# Fitting a minibinder to the helices of YpdA

The surface this binder covers is almost entirely helical, a stretch of hydrophobic side chains bordered by polar and charged ones. It belongs to the sensor histidine kinase YpdA from Kordia, and the binder is a three-helix protein of 65 residues.

The target sequence: MSLNELSLRYDLLNSQMNPHFINNAIQSICNAMTKGNVNQSINWLNRLSHLYRLVQKSTKSKLIDLQDEIKISTLYIELQRDLFEKGFVYTIVIDEALKADLEFTKVPPLILQPLIENAIVHGLKGMKRTGKGELKISIKLEEEQLYVCITDNGDGITKTAEELNEGSGISLENINERLKIINGSESKKKLLDVRTLRNTTGTVAGTQSCLRIPLIQI

The starting binder: NKAEELREFFEELKEKYGDNDDYQKLLILFFQHLVEKLDEVGDDEDEYKKILEDAAIILYEFFKR

Here is the predicted structure of the unmutated complex.
Amino acid sequence: MSLNELSLRYDLLNSQMNPHFINNAIQSICNAMTKGNVNQSINWLNRLSHLYRLVQKSTKSKLIDLQDEIKISTLYIELQRDLFEKGFVYTIVIDEALKADLEFTKVPPLILQPLIENAIVHGLKGMKRTGKGELKISIKLEEEQLYVCITDNGDGITKTAEELNEGSGISLENINERLKIINGSESKKKLLDVRTLRNTTGTVAGTQSCLRIPLIQI
Amino acid sequence: NKAEELREFFEELKEKYGDNDDYQKLLILFFQHLVEKLDEVGDDEDEYKKILEDAAIILYEFFKR
């Protein structure tokens, strides 16, 4: 493949993944090599390669298995967690009614990715050195829809649509429009809801982003 | 030899992008090429691991002091 062909693929890839994430991941691989952790570098490079292959394959289809979207999310979260000095904890909770059908439940590709990125890169930003960051993804079946919530325990400040676009090729505004198309333009329910969480004393306790996706099973 | 192809491609990238602040593009293009080589290997686990090791060494040599 020529350098010109690869340059075009670089532009396509940047539209799908945050280039700052890619650069940070490659720097982490190189830092591990500098410290003599060759096996860690190889494992990192393999996981990053797997993520990219899944992302590239998923964008060739209008819909992908929920199982694959979860795999993409998990790989992304784990790679991001390693960029945190003391890591963070994450949990993915799936309704029992959905677990047997993950391969047959269809979602738009990369529909969760921008929300997960927002939670980690912006929500947990102040916790990179503390080890106290937490991320929870909840996938429920509600009124014949997938109801997905992504919750962090970070600073709780929701950034503007412009600020969120700095790190990815997909804005929250674009997700909201895509959700409207998929659910029908006449939906009365809020399809993407982003809110600041507060504890019992009124102090900011994180951000929660929830979205509704029609249940499509094939 | 896939390891030689990978290194030759990296040298091409260094020629085009290595002299400026655009090394991020070099790294991403190299990584895309690596993914393609891994796809070409299929189920050969030994060759798969060798390609990953060669890629890690190439990147380390580029970033070492």

Nothing here is measured: the structures are computed, and each outcome comes from comparing predicted interfaces. Every candidate makes one or two changes to the current lead, which at first is the starting binder.

## The middle of the interface and its rim

In helix 3, the binder's A56 rests against the target's M33. Is A56D predicted to be a stronger binder than the lead, or a weaker one? Far weaker, with no reliable bound structure. Aspartate probably gives up its water here without finding a partner for its charge.

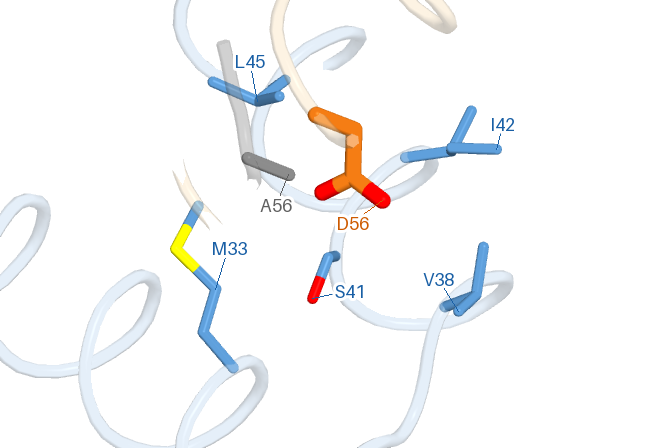
A56D near the target's M33, I42 and L45, with the old side chain gray, the new one orange and target residues blue. Only one of the repeated predictions is pictured each time, with dashes for its possible hydrogen bonds; the text goes by what most predictions agree on, which may be fewer bonds.

The binder's F31, in helix 2, sits among the target's L45, L48, S49 and Y52. Would F31D outcompete the lead? No, it is expected to lose badly, and its placement is uncertain. Trading a large ring for a short, charged group likely leaves this mostly hydrophobic pocket unfilled.

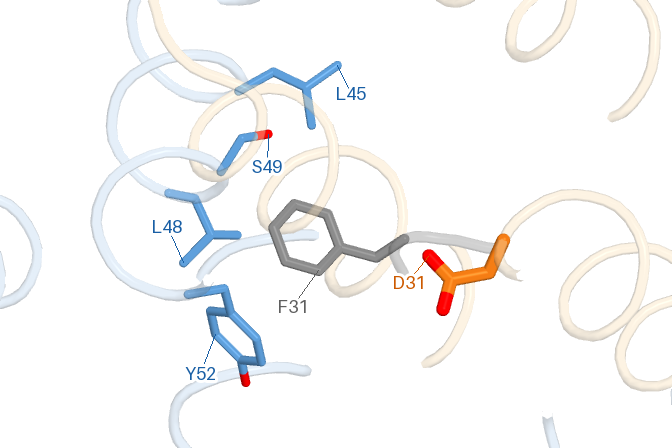
F31D, laid onto the earlier design's pose, with the target's L45, L48, S49 and Y52.

The binder's Q24 touches the target's N23. Is Q24E predicted to be the better binder? Yes, and it becomes the current lead. Glutamate keeps N23 and adds the target's P19, while the binder's E12 and K16 form hydrogen bonds to the backbone of the target's M1. No salt bridge appears, so the role of the new charge is unclear.

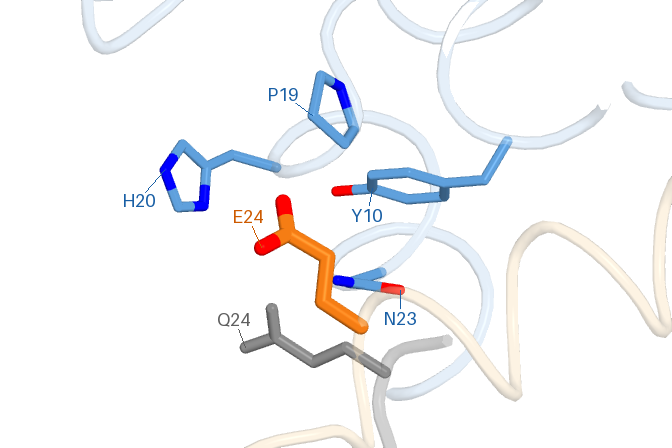
Q24E beside the target's Y10, P19, H20 and N23.

The binder's K25 lies against the target's Y10, and its L52 against I42, L45 and N46. Does K25R with L52M make it less effective? Yes, predicted binding is much poorer. Arginine keeps Y10, but methionine loses I42. The branched leucine may fit better, though either change could be responsible.

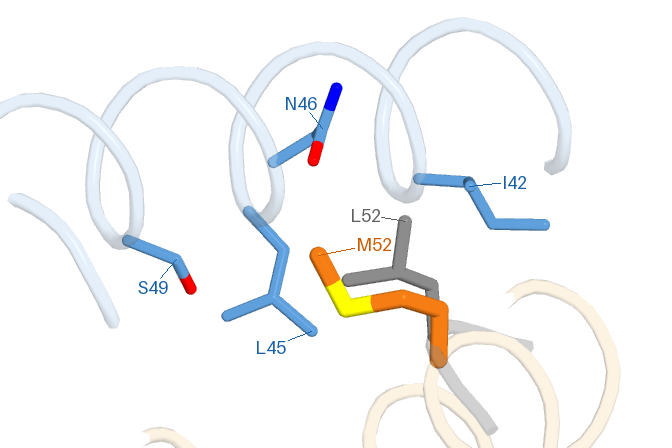
L52M among the target's I42, L45, N46 and S49.

In the current lead, the binder's F31 contacts the target's I22, L48, S49 and Y52. Is F31W modelled as tighter or looser? Much looser. Tryptophan retains those neighbors, reaches I26 and forms a hydrogen bond to S49, so the local contacts do not explain the drop. Perhaps the larger ring strains the fit.

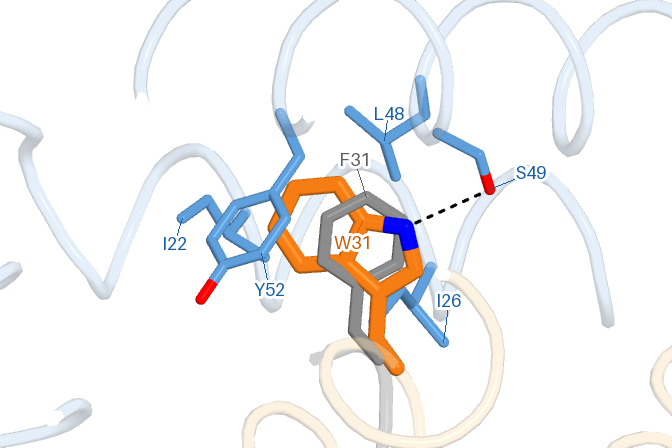
F31W with the target's I22, I26, L48, S49 and Y52.

The binder's E24 meets the target's P19 and N23, while its L38 only grazes S49 and R53. Should E24T with L38Y bind more strongly or more weakly? More weakly, the prediction says. Tyrosine settles against R53, but the shorter threonine lets go of N23. That lost reach may matter, although the pairing hides each change's share.

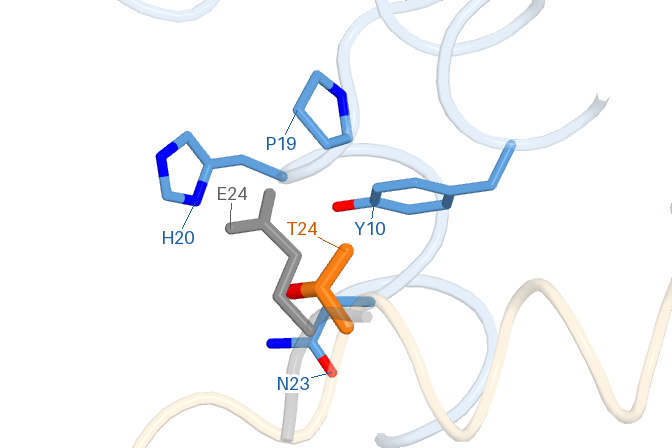
E24T beside the target's Y10, P19, H20 and N23.

## Helix 3 and the end of helix 2

The binder's L59 leans on the target's I26. Would L59E beat the lead to the target? No, it is predicted to fall far behind, with no trustworthy docking arrangement. Hydrophobic neighbors probably offer a carboxylate nothing to replace the water it must shed.

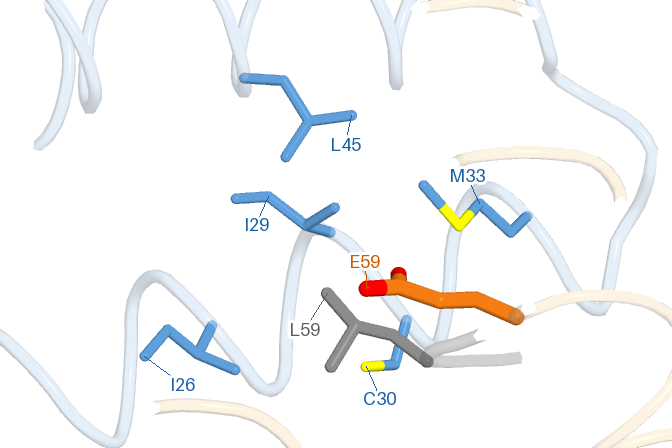
L59E facing the target's I26, I29, C30, M33 and L45.

The binder's A56 now only brushes the target's M33 and L45. Is A56W the better binder in the prediction? No, it is far worse, and no convincing complex emerges. Taken with aspartate, this suggests a tight space that suits a small, uncharged residue.

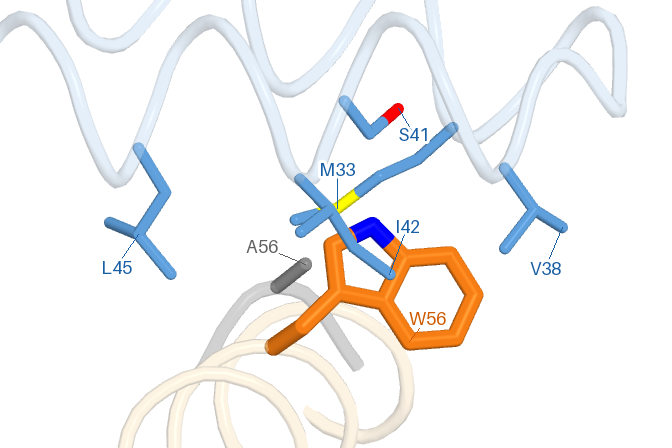
A56W among the target's M33, V38, S41, I42 and L45.

The binder's L38 is at the edge of contact with the target's S49 and R53. Does L38I weaken predicted binding? Yes, greatly. Isoleucine touches the same residues just as faintly, leaving the result unexplained by local contacts. Branching close to the backbone may disturb the binder's own helix packing.

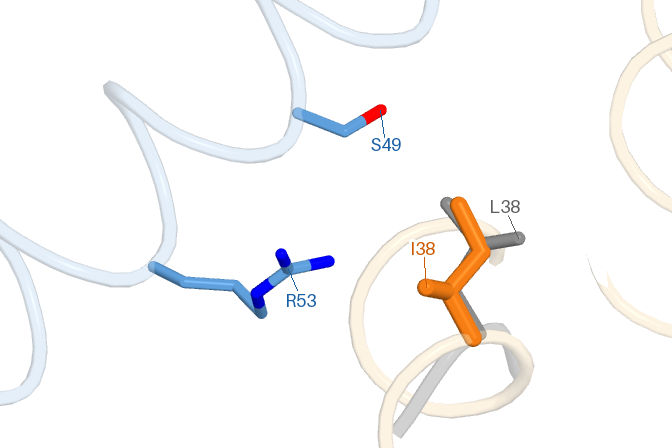
L38I near the target's S49 and R53.

## Around the target's L6 and Y10

The binder's L13, in helix 1, touches the target's L6, and its L29 covers L6, R9 and Y10. Is L13H with L29Q expected to hold more tightly or more loosely? Far more loosely, without a dependable bound position. Both changes put polar groups into a hydrophobic cluster, a likely cause, though neither is tested alone.

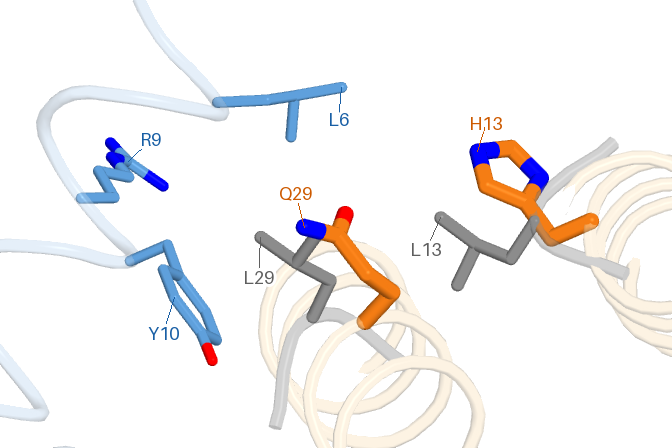
L29Q and L13H with the target's L6, R9 and Y10.

The binder's Q32 contacts the target's R9 and Y52, with a hydrogen bond to the latter. Does Q32I come out stronger or weaker? Stronger in the prediction, and it takes over as lead. Isoleucine gives up the bond but nestles against the target's L6, R9, Y10, L13 and Y52. That broader hydrophobic packing probably outweighs the loss. The hydrogen bonds to the target's M1 vanish too, so they appear dispensable.

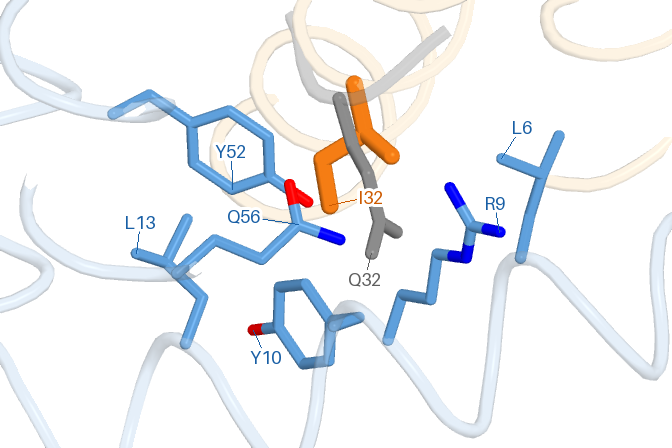
Q32I surrounded by the target's L6, R9, Y10, L13, Y52 and Q56.

The binder's L27 rests on the target's I26, and its I28 on Y10, P19 and I22. Would L27I with I28Y outcompete the lead? No, it is predicted to lose. The old contacts survive and tyrosine adds the target's L13, so no missing contact accounts for it. Crowding by the ring is possible, as is a cost from L27I.

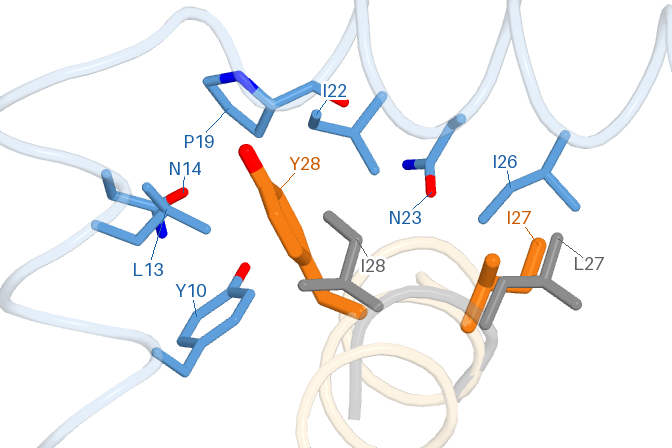
I28Y and L27I with the target's Y10, L13, P19, I22 and I26.

## Along the target's C30 and L45

The binder's L27 still touches the target's I26, and its F63 lies on C30. Is L27G with F63K predicted to bind better? Yes, and both changes carry forward. Glycine nearly loses I26, while lysine keeps C30 and donates a hydrogen bond to the target's N23. The binder's K49 and E53 also pick up the target's I42 and V38, respectively. The new bond may help, or removing bulk may let the helices settle, but the two changes cannot be separated.

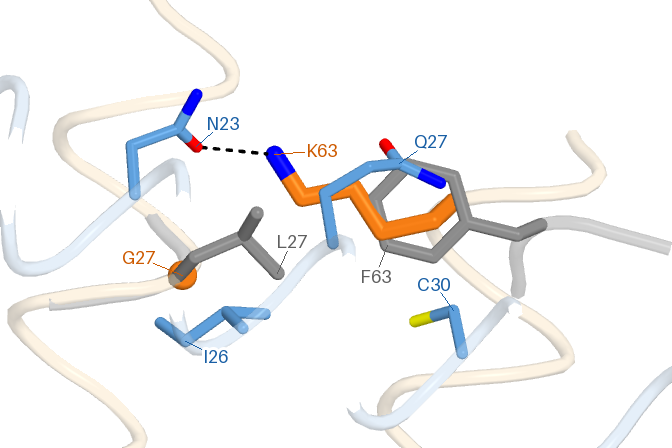
F63K and L27G beside the target's N23, I26, Q27 and C30.

The binder's A55 hardly reaches the target's L45. Does A55S make it less effective? No, predicted binding is about equal, and the lead stays. Serine is similarly distant from L45, and its small size probably makes it easy to accommodate. The new contacts from the binder's K49 and E53 disappear at no evident cost.

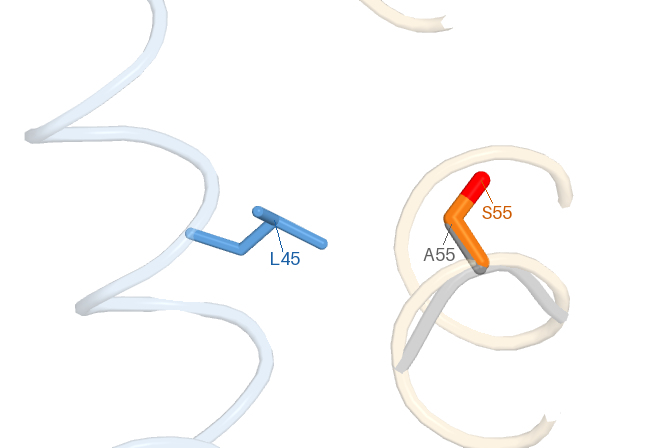
A55S near the target's L45.

The binder's Y48 forms hydrogen bonds with the target's N46 and R53, and its Y60 covers M33 and T34. Is Y48T with Y60S computed to be tighter or looser? Looser. Threonine loses the bonds and scarcely reaches N46, serine keeps only M33, and the binder's K63 no longer bonds to the target's N23. The smaller side chains likely cannot span the gap, though which matters more is unknown.

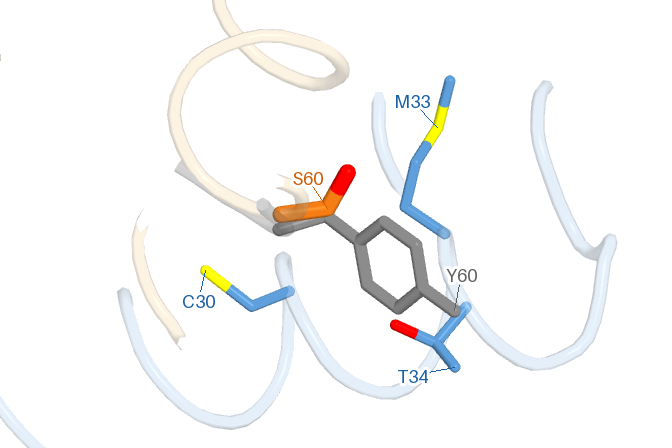
Y60S with the target's C30, M33 and T34.

The binder's L34 presses on the target's L45, which its A55 just skims. Is L34I with A55S a stronger or a weaker binder? Neither, as predicted binding is roughly unchanged, so the lead stands. Isoleucine has no lasting target contact, serine still skims L45, and the binder's I57 gains the target's M33. The contact from L34 therefore seems replaceable.

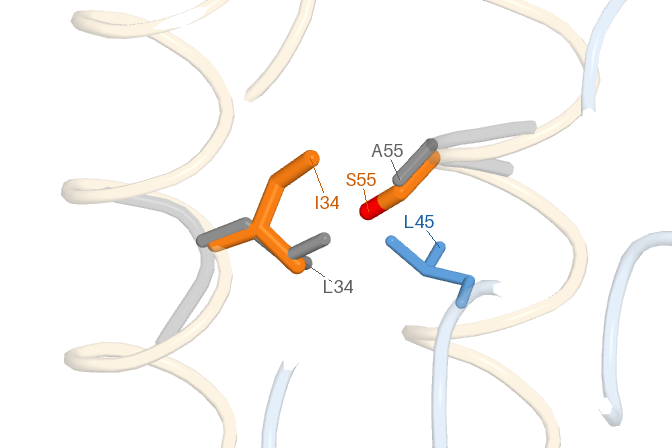
L34I and A55S near the target's L45.

## What this surface asks of a binder

The best design carries Q24E, L27G, Q32I and F63K, and is predicted to bind far better than the start, with a confidently modelled interface.

Its sequence: NKAEELREFFEELKEKYGDNDDYEKLGILFFIHLVEKLDEVGDDEDEYKKILEDAAIILYEFKKR

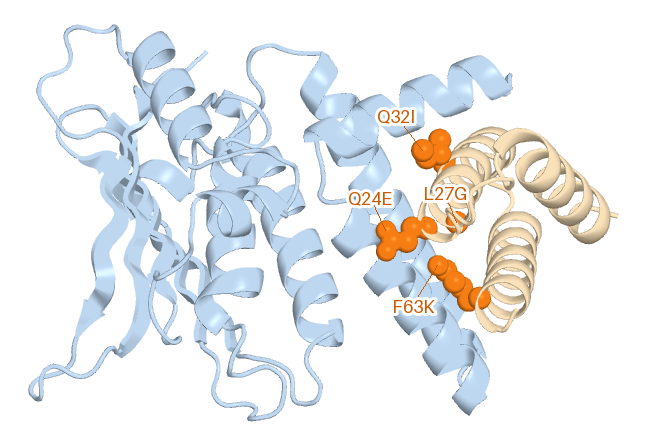
The final complex, with the target pale blue, the binder pale orange and side chains that differ from the start as orange spheres.

The predictions favor a hydrophobic center with closely matched sizes. On the binder, that means phenylalanine at 31 against the target's L48 and Y52, isoleucine at 32 between L6, Y10 and Y52, leucine at 59 against I26, and a small alanine at 56 beside M33. Paired changes give more tentative support to keeping the binder's L13, I28, L29 and L52.

At the rim, they favor long side chains with polar ends: glutamate at 24 and, with glycine at 27, lysine at 63, both reaching the target's N23. The binder's Y48 and Y60 look worth keeping as a pair, as does its L38 despite little target contact, while positions 34 and 55 tolerate the modest changes tried.

The predictions argue against negative charge at binder positions 31, 56 and 59, and against tryptophan at 31 or 56. Extra contacts alone are a poor guide on this surface, where a larger side chain can touch more of the target and still be predicted to bind worse.